Biochemist: The target is a BTB domain-containing protein from Triticinae, possibly just one domain of it: MQPAVFRALLHFIYTDSLPGGEDEDTEMAQLLLVAADRYAMERLKLVCQSILCKDLNVDTVATTLALADQHNCDELKDGCLEFIEISDTNAMDDVVATQGFKDLKVTCPSLIVDALEKRRKFRKA

The starting binder is a nanobody: QVQLVESGGGLVQAGGSLRLSCAASGSISSIIFMGWYRQAPGKQRELVATIRANGYIDYADSVKGRFTISRDNAKNTVYLQMNSLKPEDTAVYYCRHKVFYPDGSASYWGQGTQVTVSS

Folding the sequences together gives this model.
């Protein structure tokens, strides 16, 4: 565990908040999510999901979806799937081009199939 | 809990404009996602426009270029400016907010506002 992650965990235990608050760095929020899952810190886990969901964009959504599925973050997972469902054609082209999406096609193709099927039904309205 | 109140609907001639408002009250500090949906008689509810807390905006293809979503954080209000209205835009328009709380997430819906576009 990186020293900065450990300090943030301790801060949360004593203060019920993160040092950066709502402006916590996305990479730090990812590391804290993994640590919170490992140590069963459910409130911190939900705080991290909120931060990551607020910062979703075409460059991050696939990687965040994989992380959410891997750590059983149902709220964040649903947020990522919804982002993909409602993205327009240009945004979806950008998502598909990311390394995170390419990695998901190998590691968890069922998530990709589910997301694309929901999107197809939504866009055909 | 969050309460949403839509307003600004009404009857307008084709080619006209309306501005819908969605005022949010209650526990609003954790809003992540704000959006407008619509439902015409006999059809499924469909997305019209969304704006995320980070400013990311998306539109349905059918309204792109005609509708603009925006927000006023001071008033906790989300707007939908609807220009060049067509009879096909006739529907009940619903506001939706998605919120993360420390103990979970929730979606809230308004009761809807009717928009009718006559030819």
């Amino acid at each position: 565990m990186q020293p900065a992650v450990f300090r943030a965990l301790l801060h949360f235990i004593y203060t019920d908040s993160l040092p950066g608050g709502e402006d916590e760095d996305t990479e730090m929020a990812q590391l804290l999510l993994v640590a919170a899952d490992r140590y069963a810190m459910e409130r911190l886990k939900l705080v991290c999901q909120s931060i990551l969901c607020k910062d979703l964009n075409v460059d991050t959504v696939a990687t965040t979806l994989a992380l959410a599925d891997q750590h059983n973050c149902d709220e964040l997972k649903d947020g990522c799937l919804e982002f993909i469902e409602i993205s327009d054609t240009n945004a979806m082209d950008d998502v598909v081009a990311t390394q995170g999406f390419k990695d998901l096609k190998v590691t968890c193709p069922s998530l990709i199939v589910d997301a694309l099927e929901k999107r197809r039904k939504f866009r055909k309205a | 809990q969050v309460q949403l109140v839509e307003s600004g609907g009404g009857l307008v001639q084709a080619g006209g404009s309306l501005r819908l408002s969605c005022a949010a009250s209650g526990s609003i500090s954790s809003i992540i996602f704000m959006g407008w949906y619509r439902q015409a008689p006999g059809k499924q509810r469909e997305l019209v426009a969304t704006i995320r807390a980070n400013g990311y905006i998306d539109y349905a293809d059918s309204v792109k270029g005609r509708f603009t979503i925006s927000r006023d954080n001071a008033k906790n209000t989300v707007y939908l400016q609807m220009n060049s209205l067509k009879p096909e835009d006739t529907a009940v328009y619903y506001c939706r907010h998605k919120v993360f709380y420390p103990d979970g997430s929730a979606s809230y819906w308004g009761q809807g506002t009717q928009v009718t576009v006559s030819s």

Where does it sit?

Structural biologist: On a largely helical site, where the target's hydrophobic L56, V58, F83 and I86 lie among its charged K54, E75, E82, D88 and R123. All structures and binding changes here are computed, not measured. Numbering runs sequentially along each chain, without an antibody scheme. Edits are to the binder, and each variant is compared with the template, the best design so far.

Biochemist: Is R52F+D103W better, worse or a tie?

Structural biologist: Far worse, by prediction, so the template stays. R52 in CDR2 rests against target L56 and F83, while D103 in CDR3 grazes target L46. The variant cannot be placed reliably, so contacts don't show which edit is responsible.

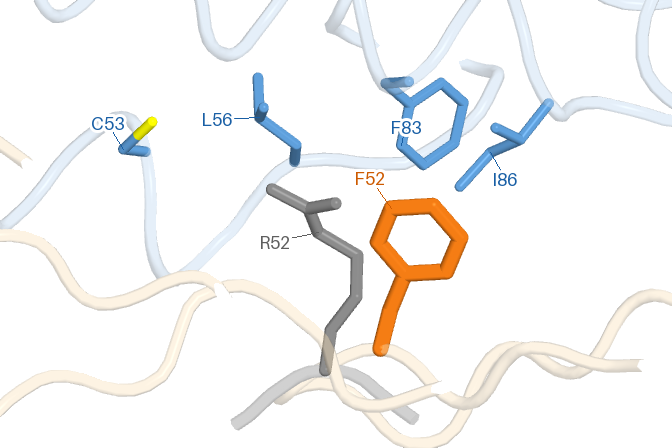
R52F beside target L56, F83 and I86, with the old side chain gray, the new one orange and target residues blue. Only one of the repeated predictions is pictured each time, with dashes for its possible hydrogen bonds; the text goes by what most predictions agree on, which may be fewer bonds.

Biochemist: Is N54D+Y56L an upgrade?

Structural biologist: No, a steep predicted downgrade, and it is dropped. In CDR2, N54 hydrogen-bonds to the backbone of target K54 and L56, and Y56 lies against target V58 and F83. No dependable pose emerges for the variant. Aspartate lacks the amide's hydrogen-bond donor and leucine lacks the ring, and either loss could matter.

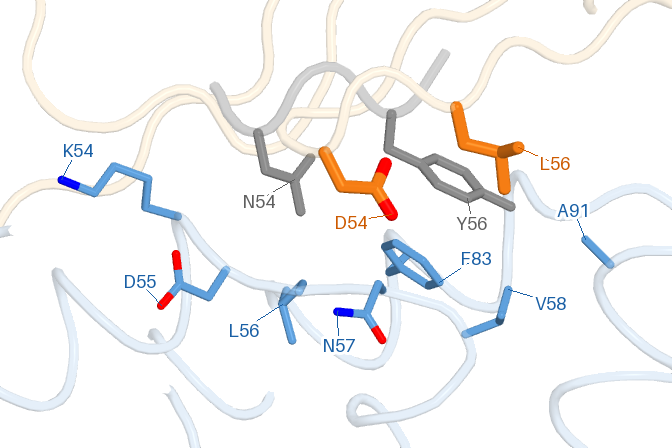
N54D+Y56L with target K54, L56, V58 and F83.

Biochemist: Characterise the effect of R96K.

Structural biologist: Neutral: modelled binding is about the same, and R96 stays. Either side chain at this CDR3 position forms a salt bridge with target E82, suggesting that charge matters more than shape.

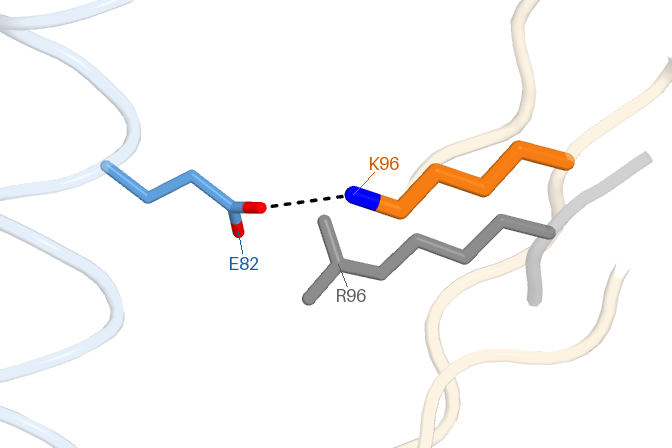
R96K beside target E82.

Biochemist: Is D58N a gain or a loss?

Structural biologist: A predicted gain, and it becomes the template. D58 in CDR2 hydrogen-bonds to the backbone of target D88, but sits near that residue's negative charge. N58 keeps the bond and adds one to target I86's backbone. The neutral amide probably relieves repulsion while supplying a donor. Binder F33 also shifts from target I86 to E82.

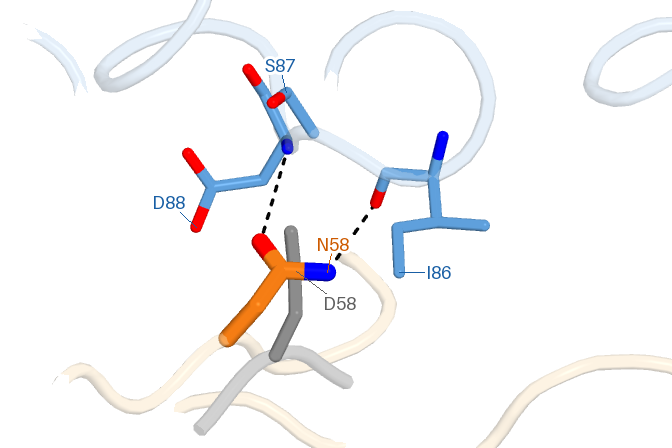
D58N with target I86, S87 and D88.

Biochemist: How would you tag S29D+I31F+A53I+N54L?

Structural biologist: Far worse in the prediction, so none is kept. In the template, CDR1's S29 makes a backbone hydrogen bond to target K54, which binder I31 and A53 brush. Leucine cannot reproduce N54's side-chain bonds to the backbone of target D55 and L56. That is a plausible cause, but four edits and an uncertain pose leave it open.

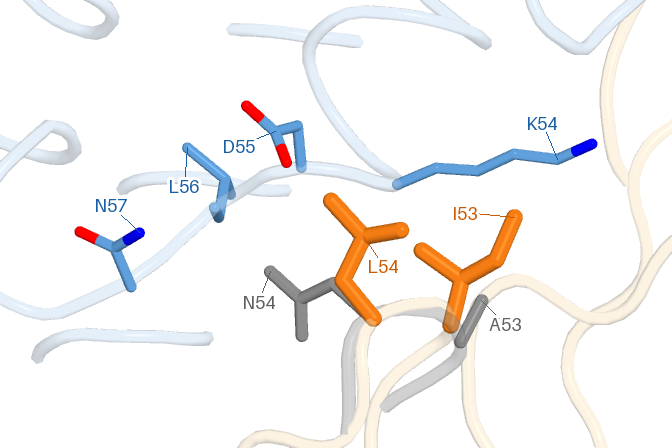
N54L+A53I laid onto the earlier design's pose, beside target K54, D55 and L56.

Biochemist: Does S30N+P102E upgrade the template?

Structural biologist: Yes, it's a predicted upgrade, and both carry forward. In CDR1, S30 hydrogen-bonds to target E22, whereas N30 only skims target E22 and K54. In CDR3, P102 grazes target R43 and L46, whereas E102 forms a salt bridge with R43, though near the target's negative D16. The bridge may help, but neither edit is isolated.

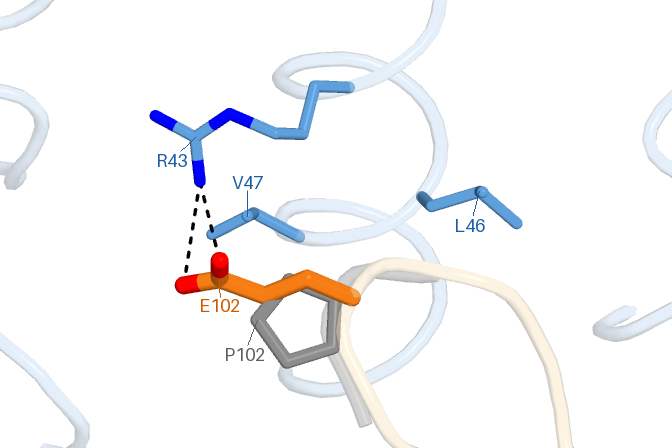
P102E with target R43, L46 and V47.

Biochemist: What effect does Y101G+D103Y have?

Structural biologist: Neutral for predicted binding, so the template stands. CDR3 position 101 has no stable contact either way, and 103 loses its light touch on target L46. Binder I32 leaves target K54, and binder E102 loses its bridge to target R43, which suggests that bridge is dispensable.

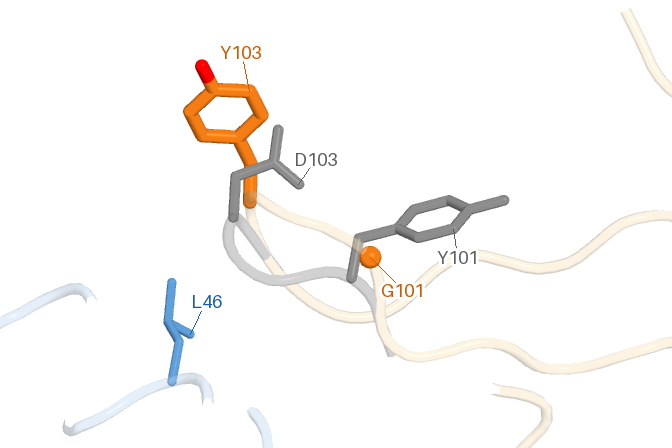
D103Y+Y101G with target L46.

Biochemist: Gain or loss for R52Q+E102Y?

Structural biologist: A computed loss, and both are dropped. Q52 still meets target F83, but gives up arginine's contact with target L56 and its bond to target C53's backbone. Y102 cannot form the salt bridge to target R43. Although binder A53 gains contact with target K54, binder N58 loses its bonds to the target backbone, so the disturbance may spread along CDR2.

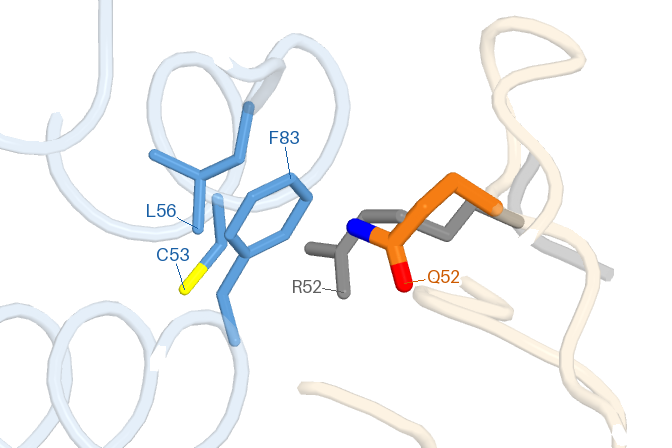
R52Q with target C53, L56 and F83.

Biochemist: Better, worse or tie for Y56F?

Structural biologist: A predicted tie, so Y56 stays. Both rings sit against target V58 and F83, implying that the hydroxyl adds little on this hydrophobic patch.

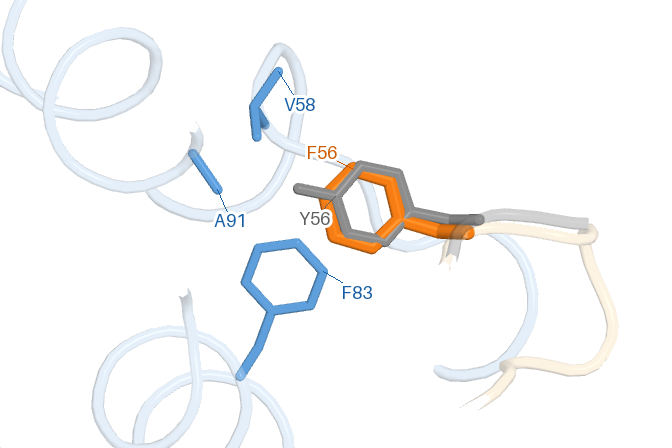
Y56F with target V58, F83 and A91.

Biochemist: Is F33L+R52Y+Y101G+D103Y an upgrade?

Structural biologist: Yes, modelled binding improves, and all four enter the template. Y52 keeps target F83 and reaches I86, giving up target C53 and L56. In CDR1, L33 only brushes target E82, where F33 pressed against it. G101 makes no lasting contact and Y103 grazes target L46. Target K54 loses binder I32, but gains packing from binder A53 and a backbone-to-backbone bond with binder N54.

Since Y101G+D103Y ties by itself, I suspect the other pair, perhaps through a closer fit of CDR2. A ring at 52 is no guarantee, given R52F+D103W.

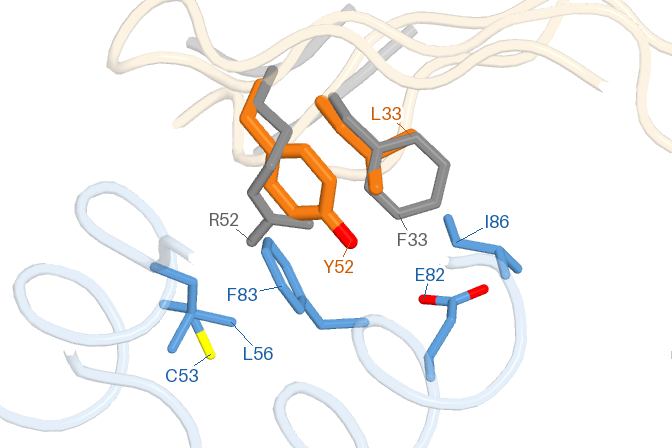
R52Y+F33L with target E82, F83 and I86.

Biochemist: Characterise I31V+Y56H+V99I+S107N.

Structural biologist: Neutral, as computed, and none is adopted. H56 holds target F83 but loses target V58, and the new contacts of binder A53 and N54 with target K54 disappear. V31 still skims that lysine, while CDR3 positions 99 and 107 have no stable partner. A smaller ring at 56 apparently suffices.

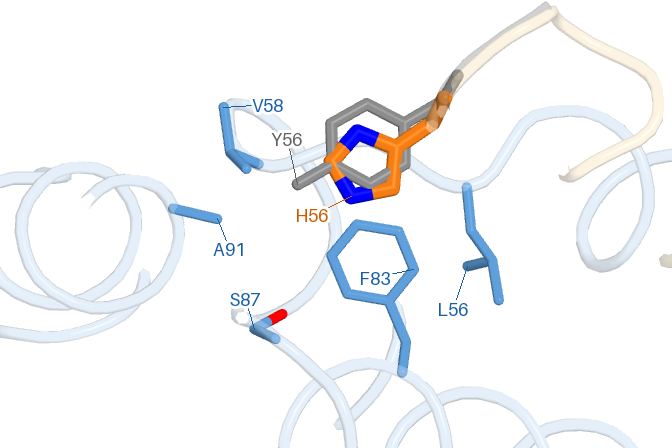
Y56H with target V58 and F83.

Biochemist: Is I31V+Y52N+V99I+A106S a gain or a loss?

Structural biologist: A predicted loss, so the template holds. Where Y52 lies against target F83 and I86, the short, polar N52 scarcely reaches target L56 and F83. The other edited positions remain marginal or out of contact, and binder I32 regains target K54. Lost hydrophobic packing at 52 seems the likeliest cause.

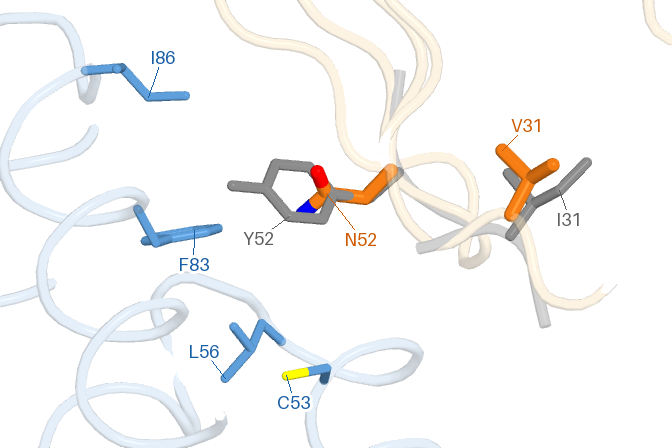
Y52N+I31V with target L56, F83 and I86.

Biochemist: Which tag fits I31V+V99I alone?

Structural biologist: A tie in predicted binding, and the pair is not kept. Position 31 still grazes target K54, and 99 still lacks a steady contact. That points to Y52N or A106S for the preceding loss.

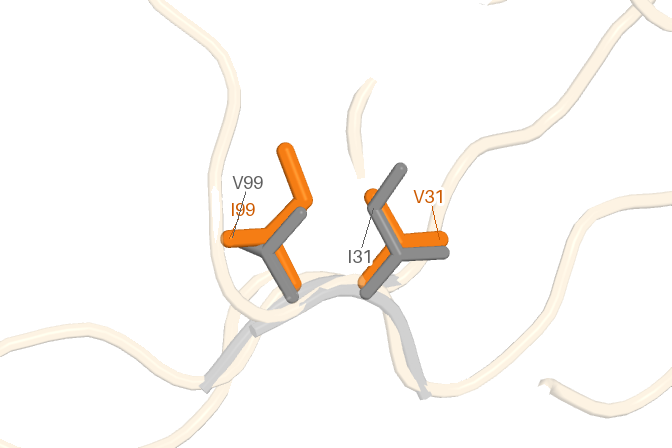
I31V+V99I, with no target residue close enough to draw.

Biochemist: Is I31V+L33I+Y56F+E102D an upgrade?

Structural biologist: No, a modelled downgrade, and it is discarded. V31 slips off target K54, I33 still brushes target E82, and F56 keeps target V58 and F83. E102 only grazes target L46 in this template, whereas D102 bridges to target R43 and meets V47. Binder N54, however, loses its backbone bond to target K54. That bond also vanishes in a variant that ties, so the contacts don't explain this result well.

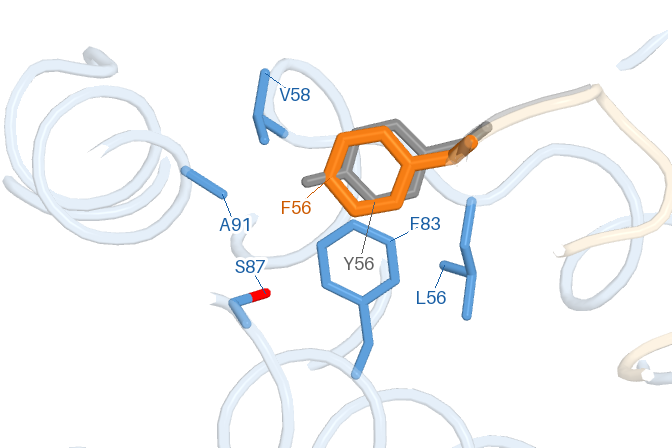
Y56F with target L56, V58 and F83.

Biochemist: What is the effect of A106S?

Structural biologist: Neutral: expected binding hardly moves, and A106 stays. This CDR3 position has no stable contact either way, though binder N54 gains packing against target K54. That strengthens the case against Y52N in the earlier combination.

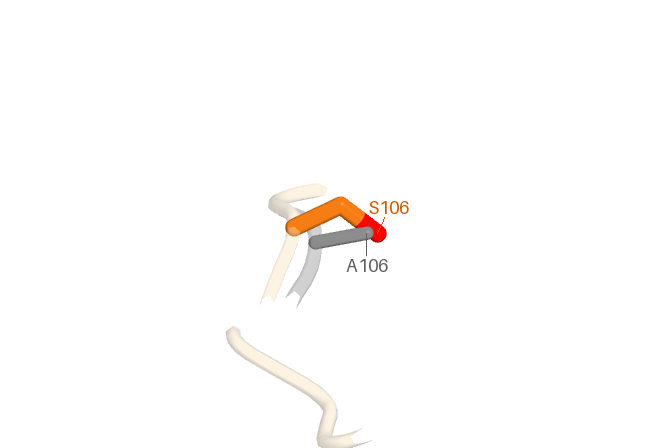
A106S, with no target residue close enough to draw.

Biochemist: Which design is best overall?

Structural biologist: The one carrying S30N+F33L+R52Y+D58N+Y101G+P102E+D103Y. It is predicted to bind far better than the start, with a confidently modelled interface: QVQLVESGGGLVQAGGSLRLSCAASGSISNIILMGWYRQAPGKQRELVATIYANGYINYADSVKGRFTISRDNAKNTVYLQMNSLKPEDTAVYYCRHKVFGEYGSASYWGQGTQVTVSS

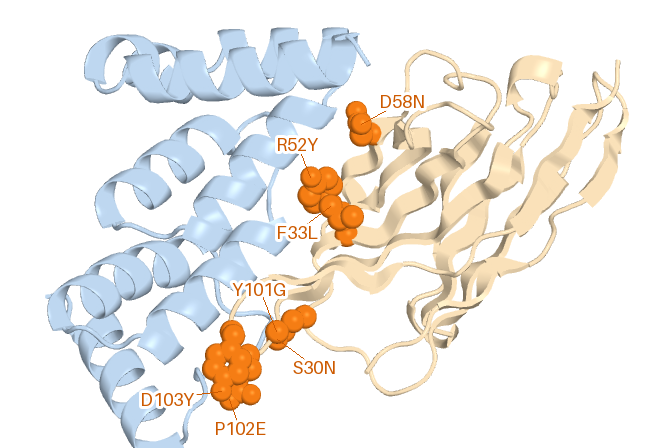
The final complex, with the target pale blue, the binder pale orange and side chains that differ from the start as orange spheres.

Biochemist: So what does this target want from a binder?

Structural biologist: The predictions favour a CDR2 that covers the target's hydrophobic patch and bonds to the backbone beside it. That means tyrosine at binder 52, alongside L33, over target F83 and I86, and a ring at binder 56 against target F83. Neutral amides suit binder 54 and 58, facing the backbone around target L56 and D88 respectively.

Around that core, binder L47 and T50 cover target I86, and binder F100 lies along the target helix from L46 to C53. Positive side chains at binder 96 and 98 meet target E82, while binder D61, K64 and S105 pair with target R123, D88 and E75 respectively. Of these, only 96 is varied, so the others rest on modelled contacts alone.

The predictions disfavour an acid at binder 58 and, less directly, short polar residues at 52 or replacing N54. Conservative edits at 31, 99 and 106 appear to offer little.